# Fitting a nanobody to a VOC domain-containing protein

A protein surface that mixes charged side chains, exposed backbone and small hydrophobic patches poses a chemical problem: a binder must cover the nonpolar parts while compensating each polar group for the water it loses. Here such a site lay on a VOC domain-containing protein, and the binder was a nanobody. All structures and binding outcomes were predicted by computer, and none was measured.

Target sequence: MILGVDHVQITIPKGAEEEGKSFYCDILGLKEVEKPDSLKGRGGFWLEAGSLQVHVGTEEGFDRLSTKAHVAYQVEDISFWRDRLSENKIEIFDSVPIPGFERFEFRDPFGNRVEMIQEIK

Starting nanobody: QVQLVESGGGVVQTGDSLMLSCTVSGHTFDVVQMGWFRQTPRKQREFVAAITVRFNYKIYGNSVKGRFTVSRDNAKNMVYLRMNSLKPEDTAVYFCAVAGILPFNQIDEKKYDYWGQGTQVTVSS

Predicted structure:
């Protein structure tokens, strides 16, 4: 029986770890978690996002413009995140509505599609 | 209040290399992405390449990937396009452009706020 999702992986260019942490930790507020010793030599970094982890790996040559793949983050206050992203000069794209939710998409500085979503009660 | 000046265009032969430069001046600390587009008389402007200012992330159009390289000099607010293995299909007017907001659609010309006048590149058979 599948019990759930343990983590998701995204990638950034090789050598972009400091820039990646500046975005995902400082701007998005995700907490970095320590990688196991056996994996520390591979580049990248790991983040905590609620009960899941986001693993940020590195790779070259990936065409982020040709894919719709993305991570969607549940947020507590989507209006706060609209403002924070705009303050950081990032365009918000309002996706096709999902009834009962507010959501939007944007690009991280490496071209990854990212979504933020909030259930409206 | 951003001015862009392209240089380095010219006439070259198939297989040659050429480097375009773009100097960005004026109110430049608001610029977050610098890009290159090209235009032939019979087609819409085509996205060629872009580079983010803060994170140096590079984006390429499919027709130039592997042949062209975008780069920049942060201290001088310059962006470059090194074009290798040129083909007649690369013949176009090449435009430098900049954006003040990181676009969701990074290849959409409408997301770029300031444009240069263009420089002609002609690749002979």
């Amino acid at each position: 029986m599948i019990l759930g999702v343990d983590h998701v992986q995204i990638t950034i260019p090789k050598g972009a770890e400091e820039e990646g942490k500046s975005f995902y930790c400082d701007i998005l507020g995700l907490k970095e978690v320590e990688k196991p010793d056996s994996l520390k030599g591979r580049g990248g970094f790991w983040l905590e996002a609620g009960s899941l982890q986001v693993h940020v790996g590195t790779e070259e040559g990936f065409d982020r413009l040709s894919t719709k793949a993305h991570v969607a983050y549940q947020v507590e206050d989507i209006s706060f995140w609209r403002d924070r992203l705009s303050e950081n000069k990032i365009e918000i794209f309002d996706s096709v509505p999902i009834p009962g939710f507010e959501r939007f998409e944007f690009r991280d500085p490496f071209g990854n599609r990212v979504e933020m979503i909030q259930e409206i009660k | 209040q951003v001015q862009l000046v392209e240089s380095g265009g010219g006439v070259v032969q198939t297989g040659d290399s050429l480097m375009l430069s773009c100097t960005v001046s004026g109110h430049t600390f608001d610029v977050v992405q610098m890009g290159w587009f090209r235009q032939t008389p019979r087609k819409q402007r085509e996205f060629v390449a872009a580079i983010t200012v803060r994170f140096n992330y590079k984006i390429y159009g499919n027709s130039v990937k592997g042949r062209f390289t975008v780069s920049r000099d942060n201290a001088k607010n310059m962006v470059y396009l090194r074009m290798n293995s040129l083909k007649p299909e690369d013949t176009a007017v090449y435009f430098c452009a900049v954006a003040g907001i990181l676009p969701f659609n990074q290849i959409d010309e409408k997301k770029y706020d300031y444009w240069g006048q263009g420089t002609q590149v002609t690749v002979s058979s």

Residues are numbered sequentially along each chain, without an antibody scheme, and all replacements were in the nanobody. Initially, its CDR3 loop lay along target K89 through F93, while CDR2 covered target P109 and F110.

Round 1. The replacements F29->I and L102->F left predicted binding essentially unchanged. Position 29 lost a marginal contact with target K89. At 102, side-chain packing moved from target I90 to R107, D108 and P109, while the backbone hydrogen bonds to target K89 and E91 persisted, which may explain the tolerance. The starting sequence remained the working design.

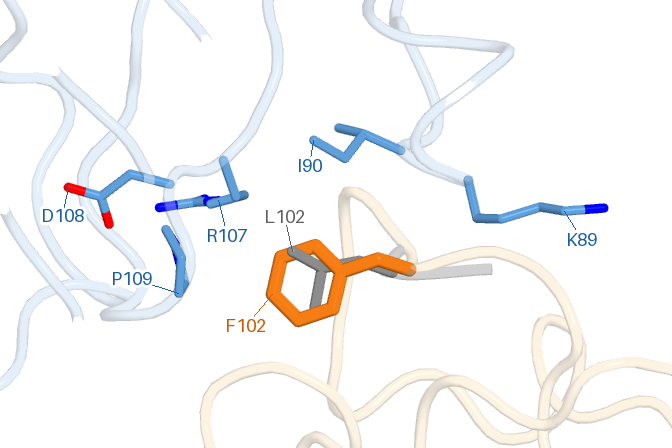
L102->F is shown with the old side chain gray, the new one orange, and target K89, I90, R107, D108 and P109 blue. Each close-up shows one of several predicted models, with close polar atoms joined by dashes; a bond that most other predictions lack is treated as absent in the text.

Round 2. With I101->L and P103->D, predicted binding was greatly reduced. Binder I101 had rested against target I90 and E91, and P103 had grazed target E91 and R107. The variant could not be placed reliably and was dropped. Losing proline's rigidity, or adding an acid near E91, may have unsettled the loop.

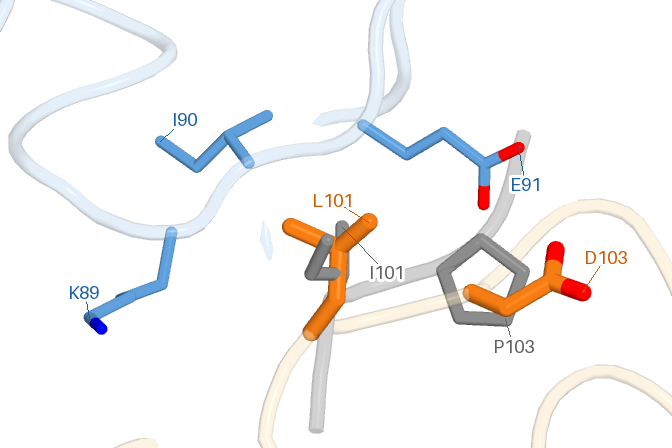
I101->L and P103->D are shown beside target K89, I90 and E91.

Round 3. F104->R and N105->D sharply reduced predicted binding and were discarded. Binder F104 had packed against target F93, E105, F106 and R113, with backbone hydrogen bonds to E91 and R107, whereas N105 only brushed target E91. No dependable complex emerged to show how the two new charges were received.

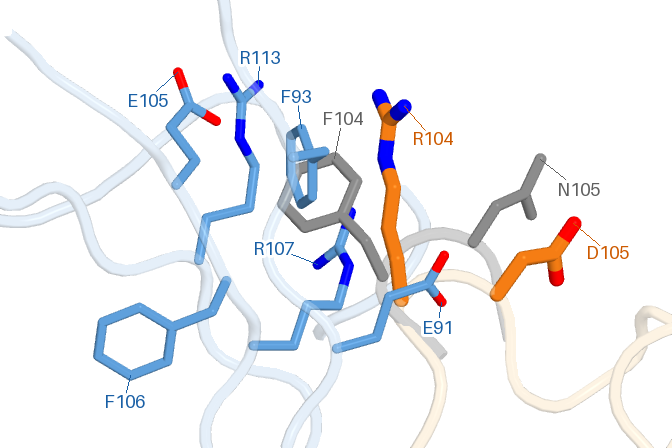
F104->R and N105->D appear with target E91, F93, E105, F106, R107 and R113.

Round 4. Pairing T52->S with F104->L greatly reduced predicted binding, and neither was kept. Binder T52 had scarcely reached target P109, so the more extensively packed F104 was the likelier source of the loss. The pairing and the variant's uncertain placement left this unproven.

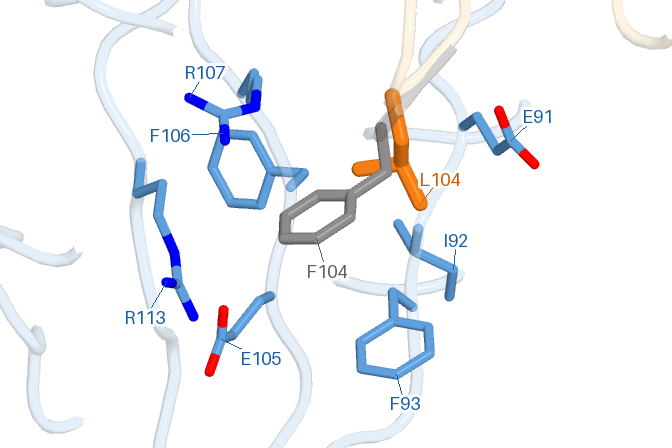
F104->L is drawn among target residues including F93, F106 and R113.

Round 5. The single replacement I107->Y improved predicted binding. Both side chains made only glancing contact with target L65, but neighboring binder Q106 now packed against that leucine, while binder D30 lost its salt bridge to target K89. The benefit may therefore have been indirect, through the seating of CDR3. Y107 entered the working design.

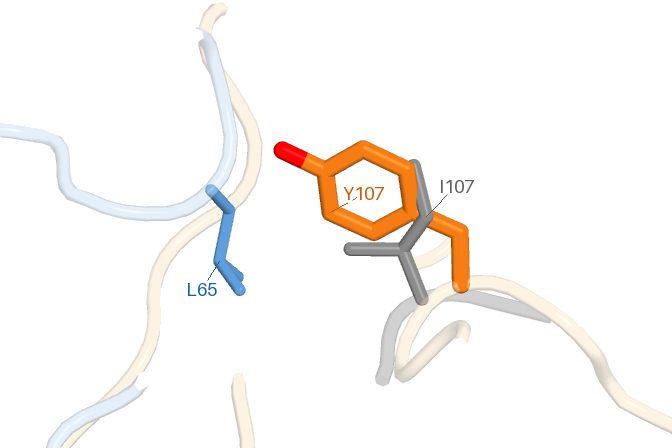
I107->Y is shown near target L65.

Round 6. After N105->S, predicted binding was about the same. Both small polar side chains lay at the fringe of target E91, suggesting a minor role. Binder F104 gained packing with target R107, and binder I59 lost it with target L65. The working design kept N105.

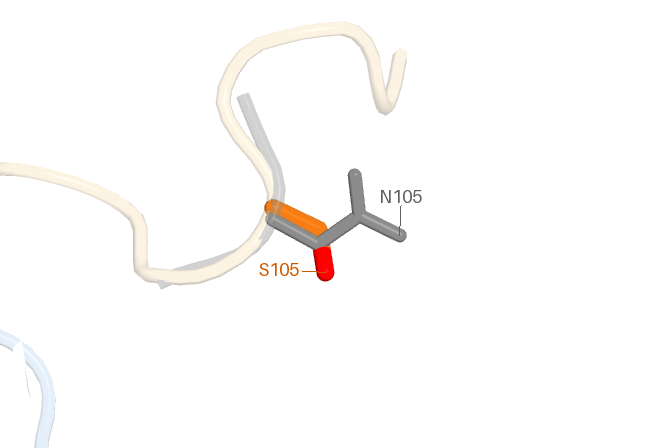
N105->S is shown with no target residue near enough to draw.

Round 7. F29->S together with F104->A reduced predicted binding. Alanine kept the backbone hydrogen bond to target E91 and the contact with F93, but gave up E105, F106, R107 and R113. Position 29 went from no stable contact to skimming target K89. The lost packing was a plausible cost, although F29 may also have supported the nanobody's own structure. Both replacements were set aside.

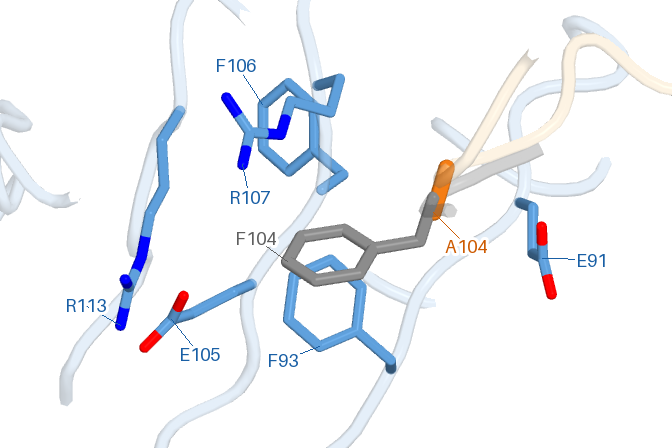
F104->A appears with target E91, F93, E105, F106, R107 and R113.

Round 8. With F104->L and Q106->L, predicted binding was severely reduced, and the working design stood. The original residues had met target F93 and L65, respectively, but the variant had no trustworthy bound arrangement. L104 had now fared badly with two different partners, which cast suspicion on it.

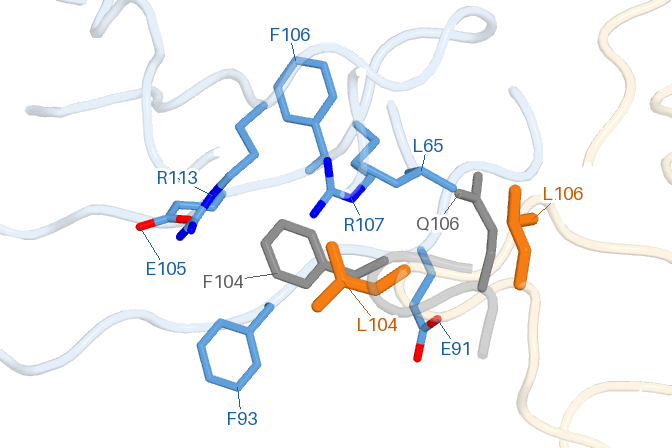
F104->L and Q106->L are drawn with target residues including L65, F93 and R107.

Round 9. I101->F and K111->R produced no appreciable change in predicted binding and were not adopted. Phenylalanine lay against target E91 as isoleucine had, and arginine preserved lysine's salt bridge to the same glutamate. Conserving a hydrophobic group and a positive charge apparently sufficed here.

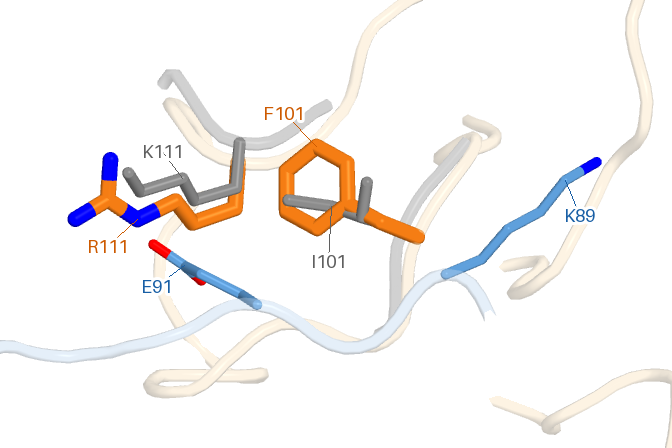
I101->F and K111->R are shown beside target K89 and E91.

Round 10. When F104->I accompanied N105->H, predicted binding was greatly reduced, and both were dropped. Binder F104 had covered the patch around target F93, with N105 at the edge of target E91. The new complex was too uncertain to interpret, but hydrophobicity alone seemed insufficient at 104.

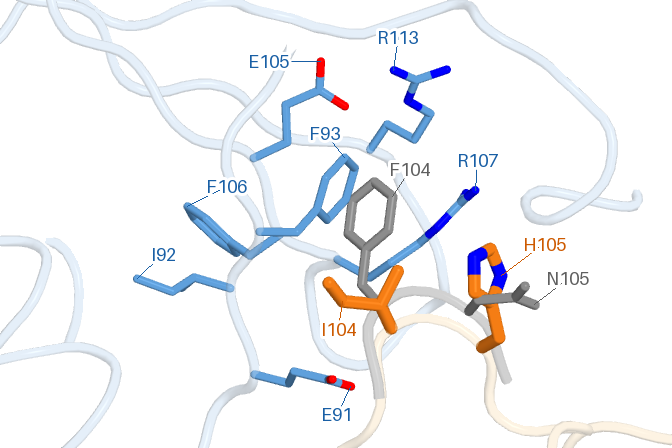
F104->I and N105->H appear among target residues including E91, F93 and F106.

Round 11. Y57->I and L102->A reduced predicted binding and were not kept. Binder Y57 had covered target P13, P109 and F110 and hydrogen-bonded to the F110 backbone. Isoleucine, with neither ring nor polar group, hardly reached P109. Binder A102 retained the backbone bonds to target K89 and E91 but lost packing with I90. Either loss could have mattered.

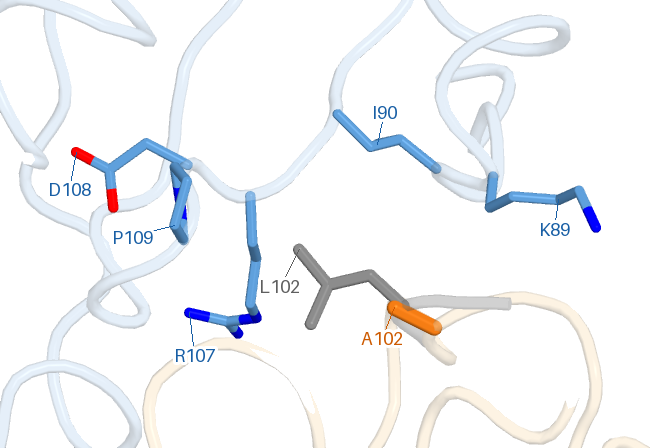
L102->A is shown with target K89, I90, R107, D108 and P109.

Round 12. Following Y107->H and K111->R, predicted binding was effectively unchanged, so the working design stayed as it was. Histidine gave up only a faint contact with target L65, and arginine again paired with target E91, suggesting that either positive side chain could serve.

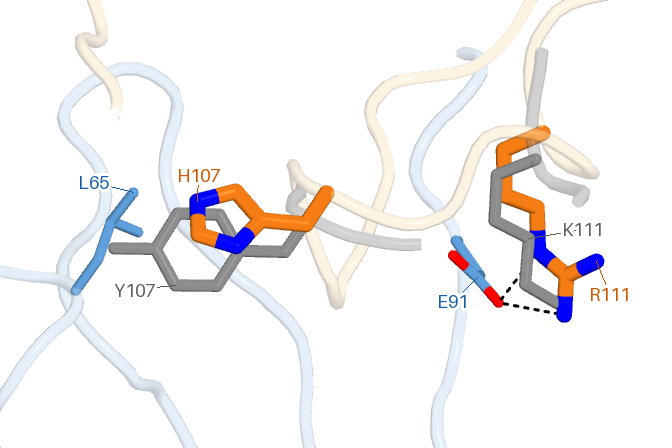
Y107->H and K111->R are drawn near target L65 and E91.

Round 13. Y57->H and Q106->R improved predicted binding. Histidine stayed against target P109 and F110, lost P13, and hydrogen-bonded to the backbone of P109 instead of F110. Arginine kept glutamine's packing with target L65 and added hydrogen bonds to the target backbone at R107, D108 and P109. Its long side chain ends in several donors suited to backbone carbonyls, a plausible source of the gain, though neither replacement was tested alone. Binder R54 also gained a hydrogen bond to target N88, and binder F55 reached target F23. Both replacements joined the working design.

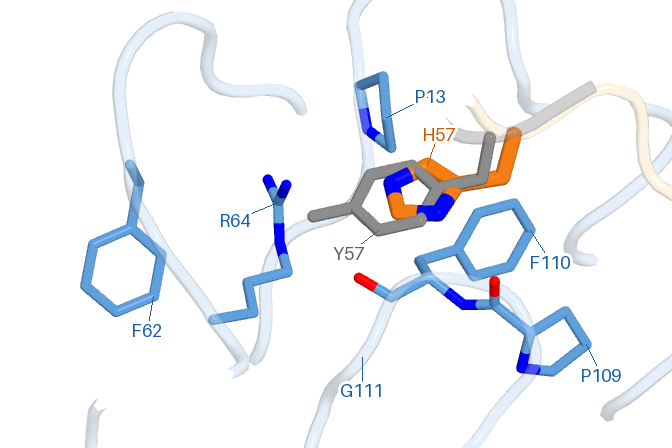
Y57->H appears with target residues including P13, P109 and F110.

Round 14. With V32->A and F55->L, predicted binding was greatly reduced, and the pair was rejected. Position 32 still met target K89. Position 55 kept target P109 but exchanged F23 for E19, and binder R54 lost its bond to target N88. Leucine may have been unable to reproduce the packing between two aromatic rings.

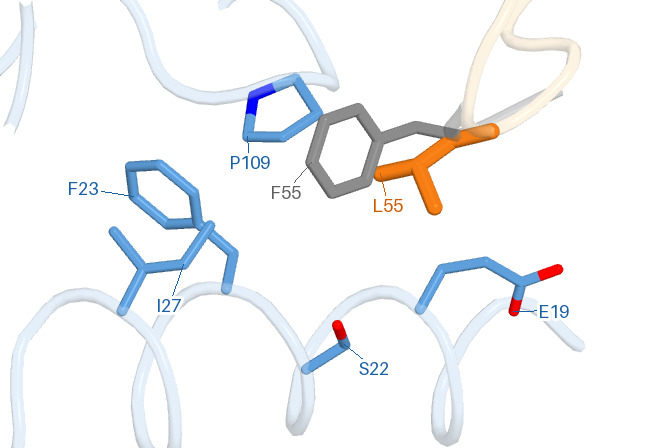
F55->L is shown with target E19, S22, F23, I27 and P109.

Round 15. R54->L and F55->V steeply reduced predicted binding and were discarded. Binder R54 had leaned on target I27 and hydrogen-bonded to N88, whereas leucine merely brushed target E19 and P109. Valine contacted target E19, P109 and F110 but missed F23. The F23 and N88 contacts had again vanished together, suggesting that one or both mattered.

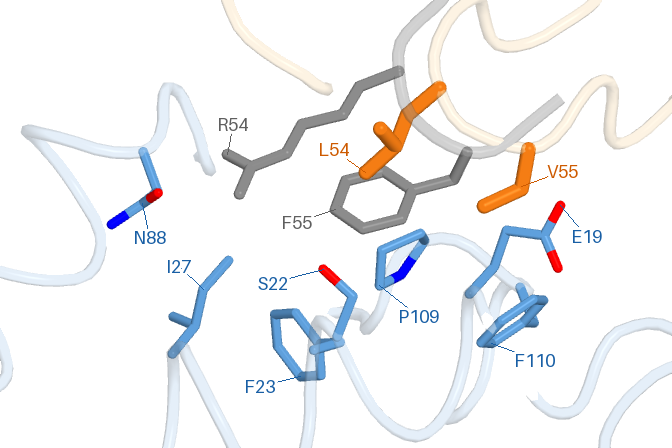
R54->L and F55->V are drawn with target residues including F23, I27 and N88.

Round 16. Combining I101->L with Y107->W reduced predicted binding, and neither was retained. Leucine kept target K89 and E91 but lost I90, while tryptophan rested against target L65, as tyrosine by now did. These small differences did not clearly explain the result.

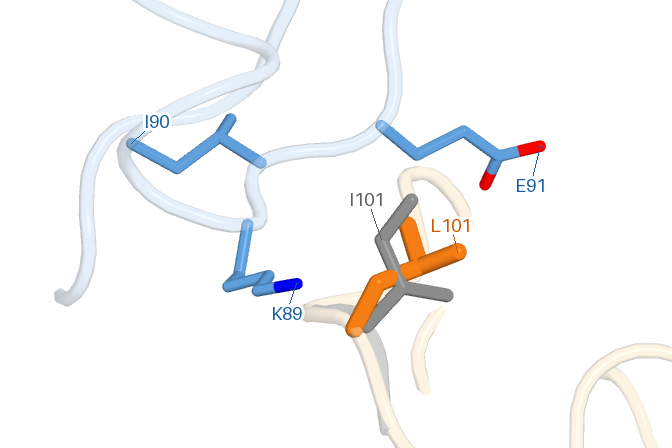
I101->L appears beside target K89, I90 and E91.

Round 17. With V31->L and F104->A, predicted binding was improved, and both entered the working design. Neither residue at 31 contacted the target consistently. Alanine again kept only the backbone bond to target E91 and packing with F93, while binder H57 gained target P13. The contacts did not account for the improvement. The contrast with round 7 could reflect the different partner replacement or support from binder H57 and R106.

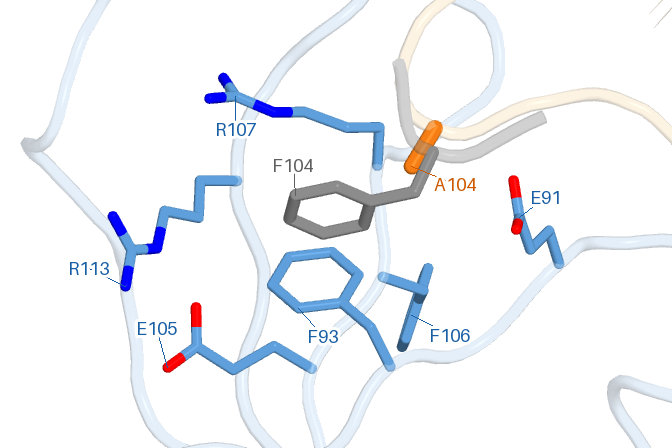
F104->A is shown with target E91, F93, E105, F106, R107 and R113.

Round 18. R106->N and Y107->R greatly reduced predicted binding and were not adopted. The shorter asparagine lost the bonds to the target backbone at R107, D108 and P109 and scarcely reached L65. Binder H57 also lost its hold on target P109. At binder position 107, arginine kept target L65 and formed a salt bridge with D63 in place of tyrosine's hydrogen bond, apparently too little compensation.

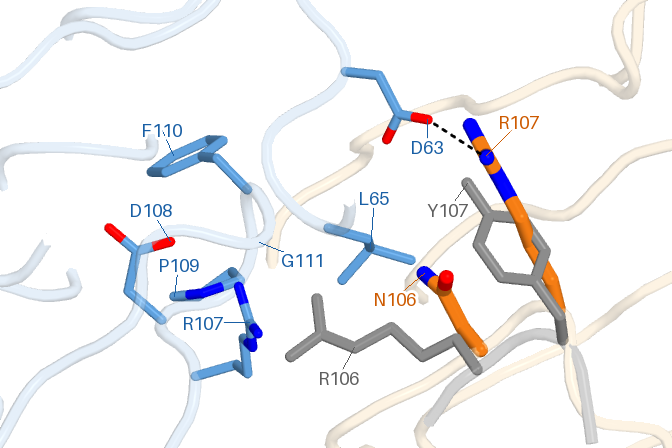
R106->N and Y107->R appear with target residues including D63, L65, R107, D108 and P109.

The best design was that of round 17, carrying V31->L, Y57->H, F104->A, Q106->R and I107->Y. Its predicted binding was greatly improved over the start, and its interface was modelled with confidence.

Final nanobody: QVQLVESGGGVVQTGDSLMLSCTVSGHTFDLVQMGWFRQTPRKQREFVAAITVRFNHKIYGNSVKGRFTVSRDNAKNMVYLRMNSLKPEDTAVYFCAVAGILPANRYDEKKYDYWGQGTQVTVSS

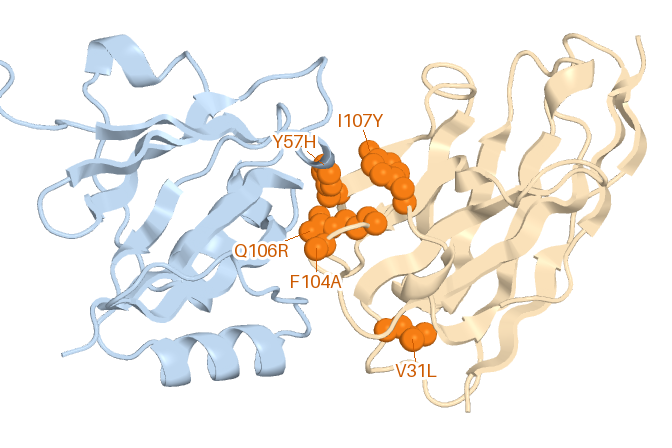
The whole final complex is shown with the target pale blue, the binder pale orange, and side chains that differ from the start as orange spheres.

For this target, the predictions favored a binder that hydrogen-bonded to exposed backbone and covered the hydrophobic patches beside it. Binder L102 paired with the backbone of target K89 and E91, while a long donor, R106, and a polar ring, H57, engaged the backbone around target P109. The favored design also placed aromatic F55 against target F23, R54 at target I27 and N88, and Y107 at target D63 and L65. Near target E91, isoleucine or phenylalanine served at binder position 101, and lysine or arginine at 111.

The predictions disfavored variants with aliphatic residues at binder position 55 or 57, leucine at 101, or asparagine in place of R106. Position 104 accommodated phenylalanine or, in the final context, alanine, whereas every variant with leucine, isoleucine or arginine there fared very poorly. Because these cautions came from paired replacements, each remains an inference about the individual position.